Fitting a helical minibinder to gamma-glutamylcyclotransferase

The site on gamma-glutamylcyclotransferase from Ammonifex poses a problem of mixed chemistry. Greasy target side chains such as F10, L44, L73, L79 and W102 lie among the positive charges of R43, R72 and K78, so a binder has to cover hydrocarbon while accommodating charge. Every structure and binding effect here is a model's prediction, and none is an experimental finding.

Target sequence: MEALVFAYGFFMQNRSSHGALRGSRFLGRGKVKGLGLWAVTPRLVGAVREPEGELYGEVYAVDRLTLDFLDRLQGNGKLFRRELFPVMMEDGKELQAWVYLWLHRRSTCKATGEGSI

Starting binder: SLIEILKELLEAVKEEIPDESFQPEVPKFEAALTKAEKRIENASSEDYKAAREEFFKIFDKAVDFIIKAIEEYEKQQ

In silico complex, binder last:
Amino acid sequence: MEALVFAYGFFMQNRSSHGALRGSRFLGRGKVKGLGLWAVTPRLVGAVREPEGELYGEVYAVDRLTLDFLDRLQGNGKLFRRELFPVMMEDGKELQAWVYLWLHRRSTCKATGEGSI
Amino acid sequence: SLIEILKELLEAVKEEIPDESFQPEVPKFEAALTKAEKRIENASSEDYKAAREEFFKIFDKAVDFIIKAIEEYEKQQ
């Protein structure tokens, strides 16, 4: 049983936490409307709701063990909360994928806008 | 790295929350997380399950600590 995860920030290819997705099937790049990136720290970004935003990232098919691992690494329910979003893929398809949203007030850090810091 | 998110958040606690109840705990969590991660990396097949369980026990405590720090920061806003 596979789940789809939208990776951004540290989890994208060539980033420090991408190893958590090693062995998972890469499905392609896409974007999520209504989300933007917030700089939680100078180096850590988190997705937040942003009505006019578009969040760019990568979609992976992960098994249950990998999804549980990602939940733990991101403090699901405490630091981040995963929610399902439609992802507009570069090839024109729409996929439903889990996105980890930052749970805390944006007033703690300022957003930088685009998906890069 | 298994602990990159927590390292960044612990650094933020160190930089943004001067409260003496939080500051001494930051380096303790940093050291404990790093040690537990290295134990996983160095574990034999027999020790691996125990190393992983110990890692997540420490990890979860660090998450709870960070949450308390965030709550304190937000009260001051």
């Amino acid at each position: 049983m596979e789940a789809l995860v939208f990776a951004y920030g540290f989890f994208m290819q060539n980033r420090s936490s991408h190893g958590a997705l090693r062995g998972s099937r890469f499905l392609g790049r896409g974007k999520v409307k209504g989300l933007g990136l917030w700089a939680v720290t100078p180096r850590l970004v988190g997705a937040v709701r942003e009505p006019e935003g578009e969040l760019y990232g990568e979609v992976y098919a992960v098994d249950r063990l990998t999804l549980d691992f990602l939940d733990r690494l991101q403090g699901n329910g405490k630091l981040f909360r995963r929610e399902l979003f439609p992802v507009m893929m570069e090839d024109g398809k729409e996929l439903q994928a889990w996105v980890y949203l930052w749970l805390h007030r944006r007033s703690t850090c300022k957003a930088t806008g685009e998906g890069s810091i | 790295s298994l602990i990159e998110i927590l390292k960044e958040l612990l650094e933020a606690v160190k930089e943004e929350i001067p409260d003496e109840s939080f500051q001494p705990e930051v380096p303790k969590f940093e050291a404990a997380l790093t040690k537990a991660e290295k134990r996983i990396e160095n574990a034999s097949s027999e020790d691996y399950k125990a190393a992983r369980e110990e890692f997540f026990k420490i990890f979860d405590k660090a998450v709870d600590f960070i949450i308390k720090a965030i709550e304190e920061y937000e009260k001051q806003q």

The binder meets this surface mainly through its first and third helices. Each round makes substitutions in the incumbent, the best design so far, and compares the result with it.

Q: Round 1 is E8V+E74Y. Binder E8 touches target F10 and L44, hydrogen-bonds to T41 and forms a salt bridge with R43, while binder E74 bonds to the backbone of target R105. What happens?

A: The variant is a far poorer predicted binder. Y74 keeps the backbone bond, but V8 makes only nonpolar contacts, and binder L2, L9 and V63 lose some packing. Valine's poor fit to helices may contribute, though neither substitution is tested alone.

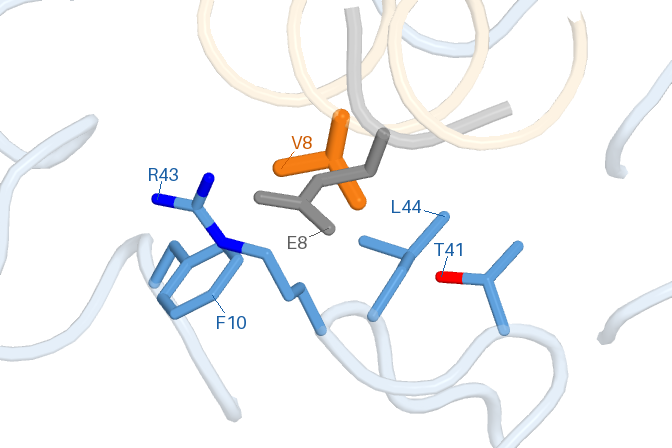
E8V among target F10, T41, R43 and L44, with the old side chain gray, the new one orange and the target blue. Only one of the repeated predictions is pictured each time, with dashes for its possible hydrogen bonds; the description keeps to bonds found in a majority of the models.

Q: Binder L2 rests against target F69 and L73, and binder V63 against target K78 and L79. How does L2V+V63W fare in round 2?

A: It is a much poorer predicted binder. V2 trades target L73 for G19. W63 spreads over target L73 to G75 and bonds to R72's backbone, while binder E8 loses T41 and L44. The large ring may push the binder out of position.

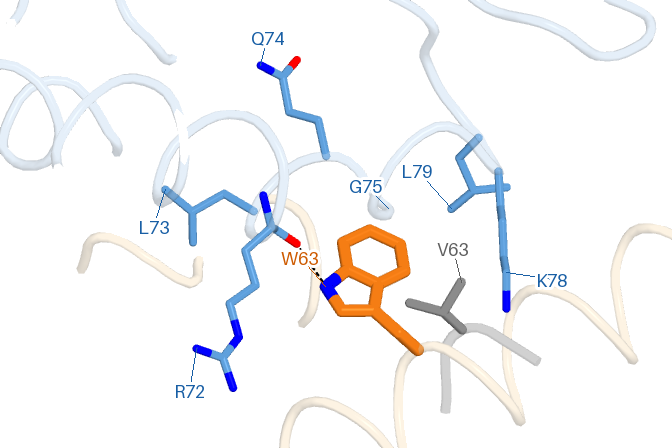
V63W with target R72, L73, Q74, G75, K78 and L79.

Q: Round 3 brings D60E+I67V. Binder D60 pairs with target R72, and binder I67 lies against target K78 and L79. Do these small changes matter?

A: They give a better predicted binder, which becomes the incumbent. E60 keeps the salt bridge, and V67 retains only K78. Glutamate's longer reach and greater liking for helices could help, but the credit belongs to the pair.

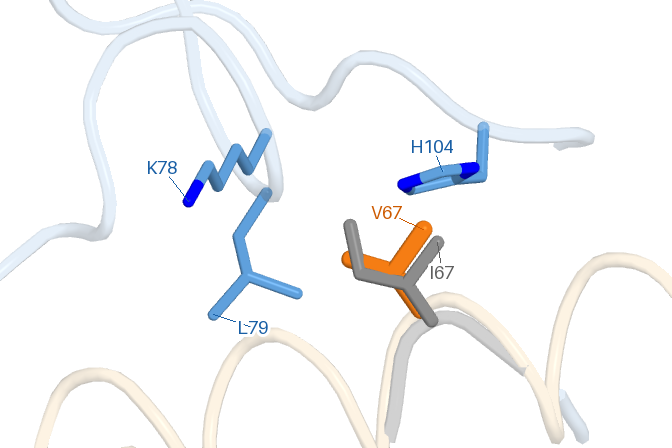
I67V beside target K78, L79 and H104.

Q: Binder F56 covers target F69 and R72, while binder Y73 has no lasting partner in this model. What does F56M+Y73G do in round 4?

A: The result is a poorer predicted binder. M56 keeps R72 but loses F69, and G73 touches nothing. The missing aromatic contact could be responsible, as could glycine loosening the helix.

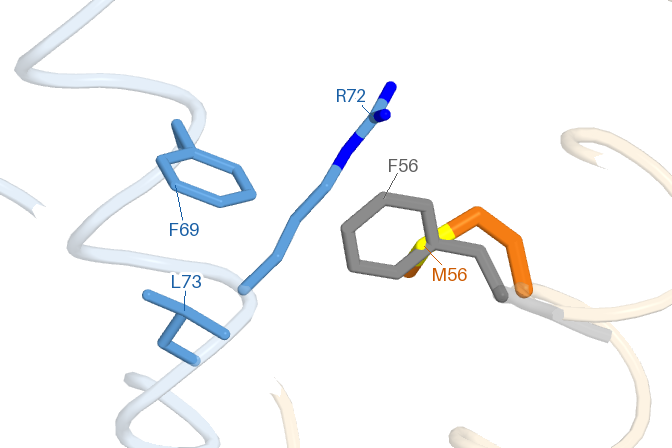
F56M near target F69, R72 and L73.

Q: Round 5 changes that unpartnered binder tyrosine alone. What follows from Y73I?

A: This is an equally good predicted binder, and the incumbent stays. Isoleucine finds no stable contact either, suggesting that the position contributes little.

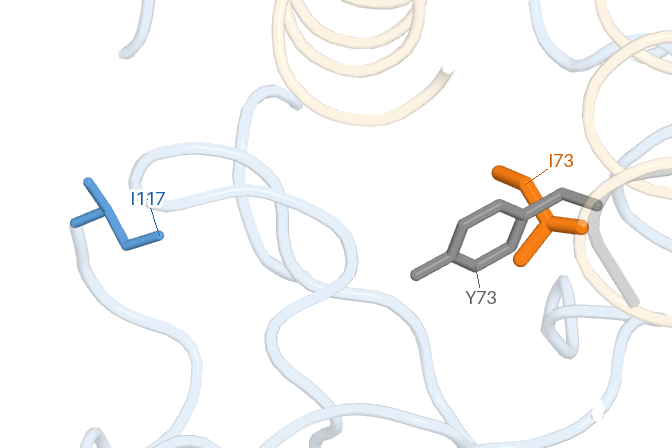
Y73I with target I117.

Q: Binder L6 grazes target L79, and binder A12 touches target T41. How does round 6, L6V+A12V, turn out?

A: It yields a far poorer predicted binder. V12 keeps T41, but V6 is out of contact. Binder S1 loses its backbone bond to target S16, and binder L2 leaves target L73. Valines branch close to the backbone and may distort the first helix.

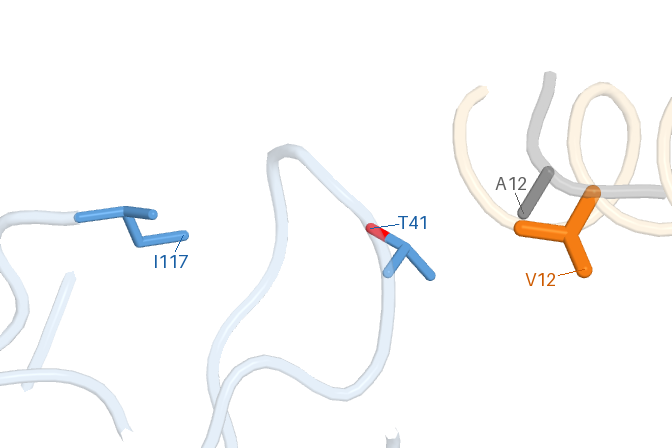
A12V near target T41 and I117.

Q: Binder I5 sits against target F11, L44 and Q74. What comes of I5M in round 7?

A: A better predicted binder emerges and takes over as the incumbent. M5 keeps L44 and Q74 and exchanges F11 for F80, while binder E8 loses target F10. The flexible, unbranched methionine probably fits this hydrophobic recess more easily.

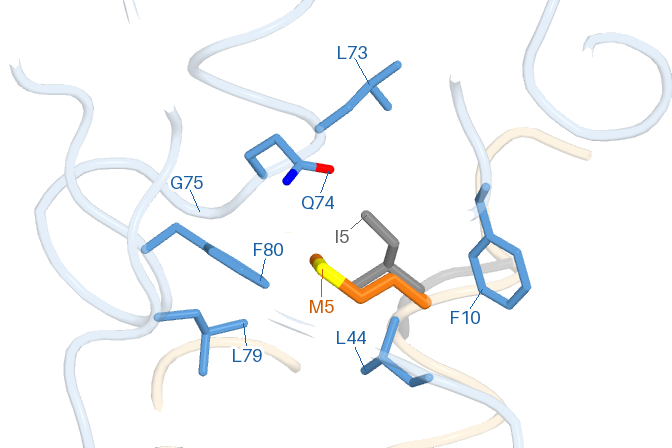
I5M among target F10, L44, L73, Q74, G75, L79 and F80.

Q: In the new incumbent, binder Y73 touches target T108. What is the effect of Y73K in round 8?

A: The variant is a comparable predicted binder and is not kept. Lysine gives up T108, so that contact appears dispensable.

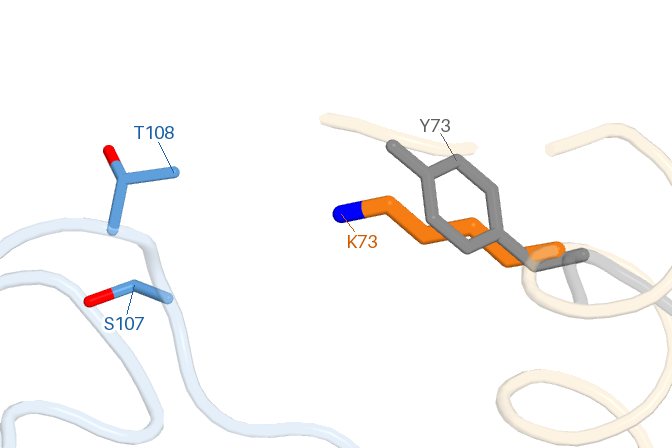
Y73K near target S107 and T108.

Q: Round 9 tries D64A+I70F. Binder D64 forms a salt bridge with target K78, and binder I70 leans on target W102 and H104. Which way does it go?

A: The pair makes a poorer predicted binder. A64 has no partner, and F70 holds only W102, although binder V67 picks up H104. Either the lost charge pairing or the ring's different shape could explain it.

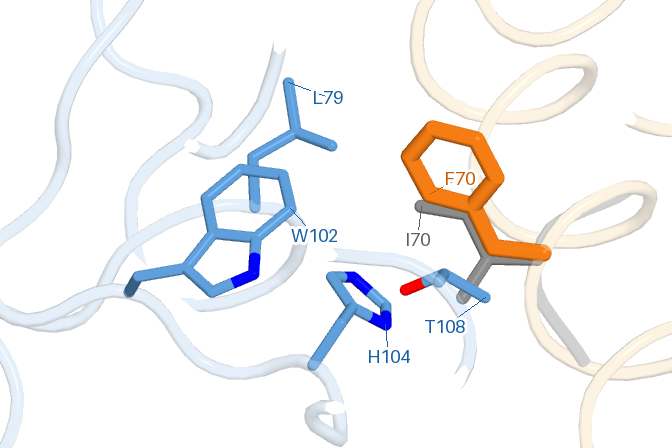
I70F with target L79, W102, H104 and T108.

Q: Binder F59 lies on target L73, and binder I70 on target W102 and H104. What happens with F59K+I70K in round 10?

A: This is a far poorer predicted binder. Both lysines keep those neighbours, and K59 bonds to target R72's backbone, but binder L2 and F56 lose target L73. Placing positive charges against greasy residues on an already basic surface is probably costly.

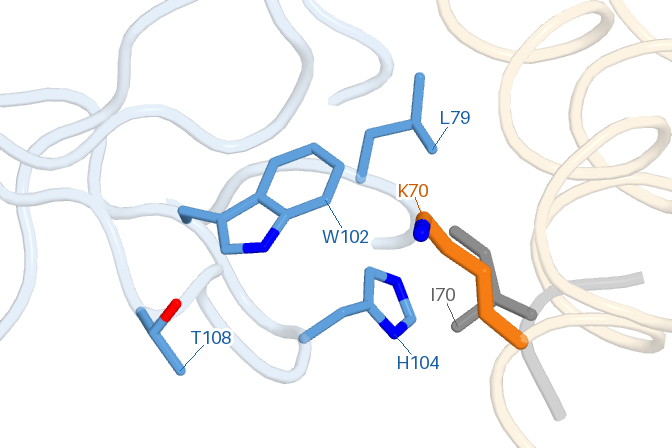
I70K with target L79, W102, H104 and T108.

Q: Round 11 is E8L+Q77K. Binder E8 touches target T41 and L44 and pairs with R43, while binder Q77 only brushes target S107. What results?

A: It is about as good a predicted binder, leaving the incumbent in place. L8 contacts target F10, R43 and L44, and K77 skims target T108. Binder E11 takes over the salt bridge to R43, which may compensate.

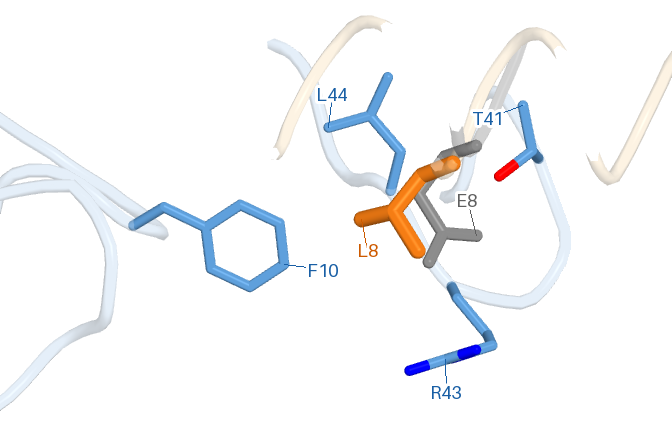
E8L among target F10, T41, R43 and L44.

Q: Binder R52 sits near the like charge of target R72, and binder Q77 just reaches target S107. Does R52L+Q77L change anything in round 12?

A: The design is a similar predicted binder and is set aside. L52 stays clear of the target, and L77 still grazes S107. Any repulsion between the arginines seems minor.

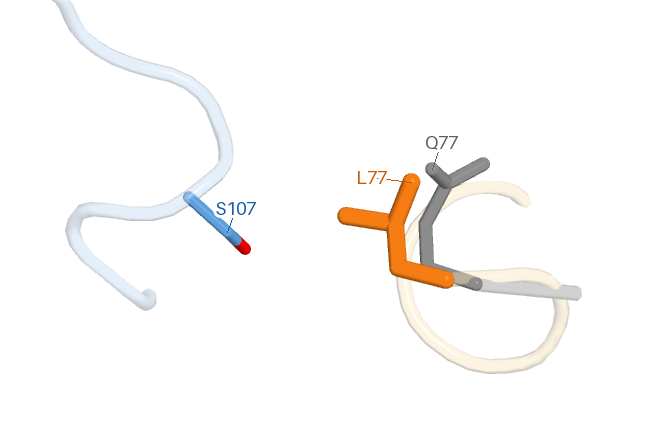
Q77L beside target S107.

Q: Round 13 introduces E4S+V63T. Binder E4 touches target F10, and binder V63 meets target K78 and L79. How do the replacements do?

A: They make neither a better nor a poorer predicted binder. S4 hydrogen-bonds to target S17, and T63 keeps both of valine's partners, probably because the two side chains are so alike in shape.

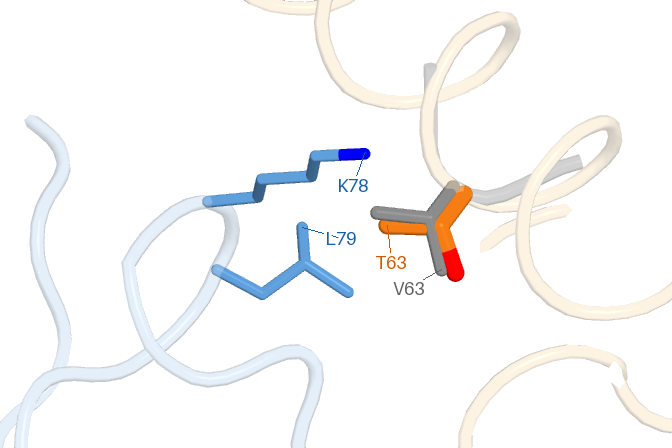
V63T against target K78 and L79.

Q: Binder L9 nestles among target L44, L79 and W102, while binder E74 now only skims target H104, R105 and R106. What about L9V+E74R in round 14?

A: A poorer predicted binder results. V9 reaches only W102, R74 grazes H104, and the first helix's contacts rearrange. Valine may be too short for this patch, and arginine brings positive charge near a basic loop.

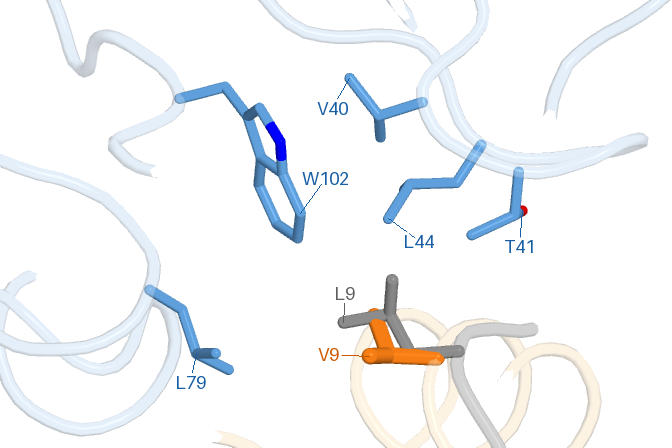
L9V with target V40, T41, L44, L79 and W102.

Q: Round 15 changes the same binder leucine alone. How does L9Q sit among target L44, L79 and W102?

A: It is a poorer predicted binder. Q9 keeps L44 and W102 but loses L79, and binder M5 moves from target F80 to L79. A polar amide probably suits this greasy patch less well than leucine.

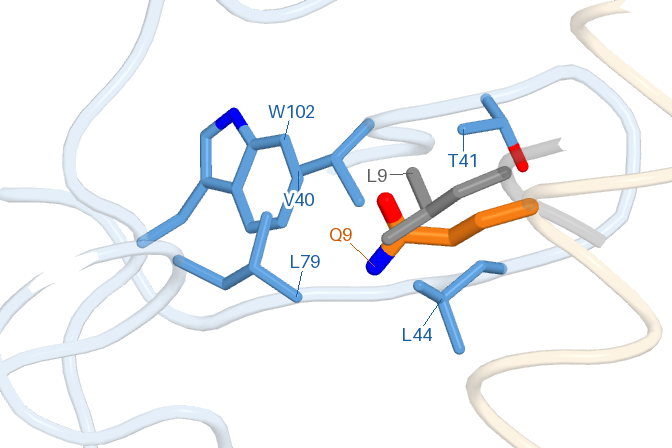
L9Q with target V40, T41, L44, L79 and W102.

Q: Round 16 is E8M+V63I. Binder E8 meets target T41, R43 and L44, and binder V63 meets target K78 and L79. What is the outcome?

A: The variant is an equivalent predicted binder, so the incumbent remains. M8 touches target F10, R43 and L44, with binder E11 again pairing with R43. I63 keeps valine's partners, suggesting there is room for a little more bulk.

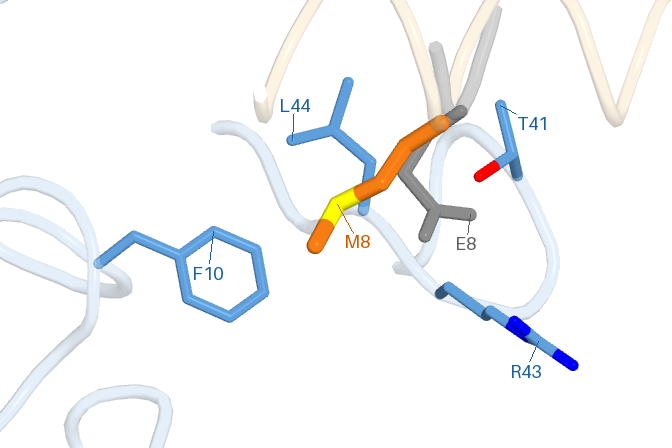
E8M among target F10, T41, R43 and L44.

Q: Binder F56 contacts target F69, R72 and L73, and binder E74 brushes target H104 to R106. What does F56Y+E74L bring in round 17?

A: It is a far poorer predicted binder, and the model cannot place it reliably on the target. With no trustworthy contacts to inspect, the cause remains open.

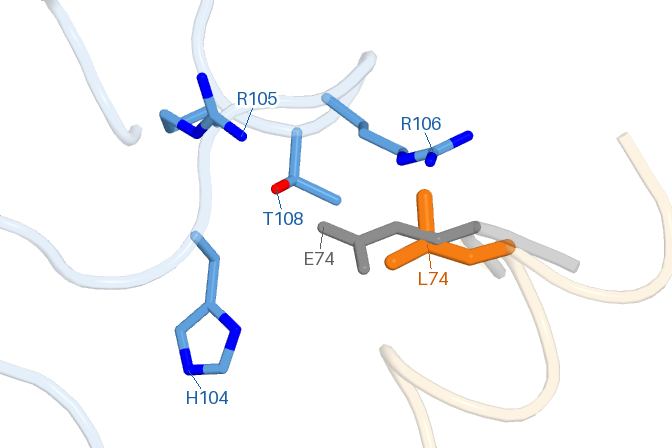
E74L near target H104, R105, R106 and T108, with the variant laid onto the incumbent's pose.

Q: Binder F59 rests on target L73, and binder E60 pairs with target R72. How does F59Q+E60D compare in round 18?

A: This is a poorer predicted binder. Q59 still touches L73 and bonds to the backbones of R72 and L73, while D60 hardly reaches R72. The new hydrogen bonds seemingly fail to repay the loss of the ring and the salt bridge.

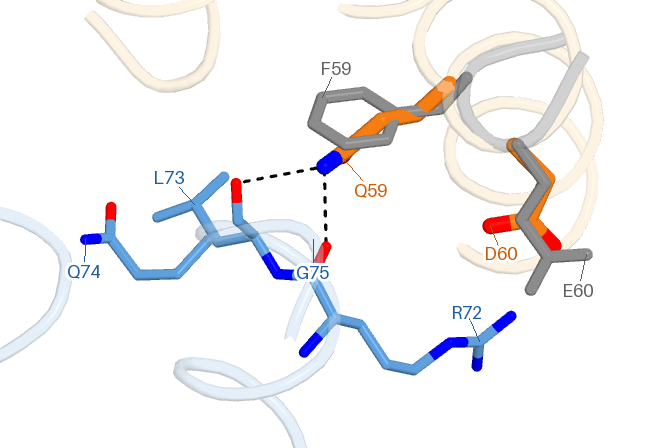
F59Q+E60D with target R72, L73, Q74 and G75.

Q: Round 19 returns to binder V63, beside target K78 and L79. What does V63Y do alone?

A: It makes a far poorer predicted binder. Y63 lies along target L73 to G75, bonding to the backbone there, and leaves K78. Binder E4, M5 and E8 lose target F10, F80 and L44, respectively. As with tryptophan, a large ring seems to unseat the first helix.

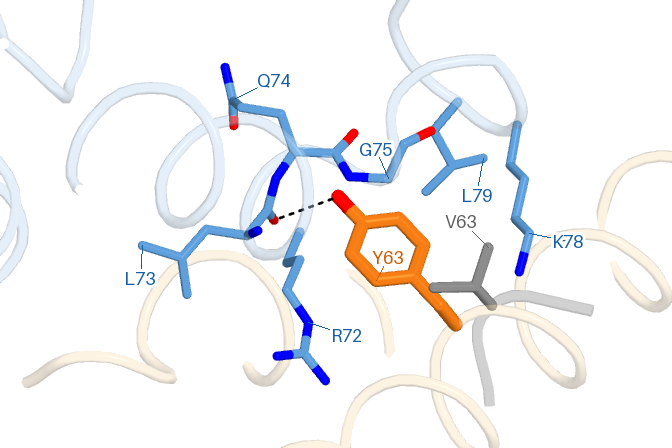
V63Y with target R72, L73, Q74, G75, K78 and L79.

The best design is the incumbent from round 7, carrying I5M+D60E+I67V. It is a far better predicted binder than the start, and its interface is modelled with confidence.

Final binder: SLIEMLKELLEAVKEEIPDESFQPEVPKFEAALTKAEKRIENASSEDYKAAREEFFKIFEKAVDFIVKAIEEYEKQQ

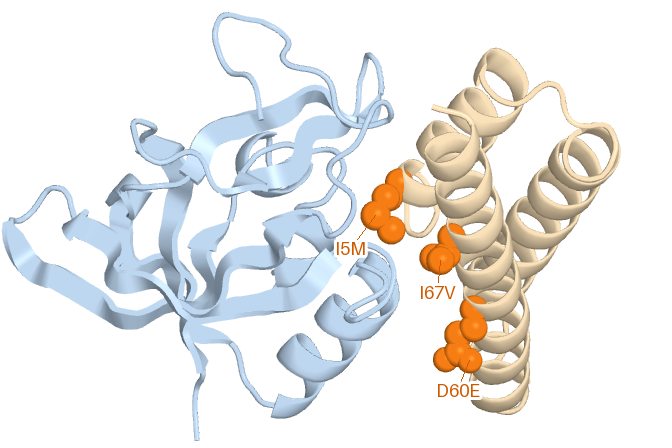
The final complex, with the target pale blue, the binder pale orange and the side chains that differ from the start as orange spheres.

The predictions favor a hydrophobic centre of well-matched shapes. Methionine at binder position 5 reaches target L44 and F80, leucine at 9 covers target L44, L79 and W102, and a compact valine, threonine or isoleucine at 63 fits beside target K78 and L79. They also favor keeping binder L2, F56 and F59 around target F69 and L73, and binder I70 at target W102 and H104, although that evidence comes from paired substitutions.

Around this centre, the favored design answers the target's positive charges with acids: binder E60 for R72, D64 for K78 and E8 for R43. Leucine or methionine can occupy position 8 in models where binder E11 takes over that pairing. Binder positions 4, 52, 73 and 77 appear tolerant.

The predictions argue against large rings at 63 and a short or polar side chain at 9. Less certainly, they disfavor lysines on the hydrophobic face, extra valines in the first helix and replacement of binder E74. New hydrogen bonds offer little predicted benefit when they come at the expense of the hydrophobic fit.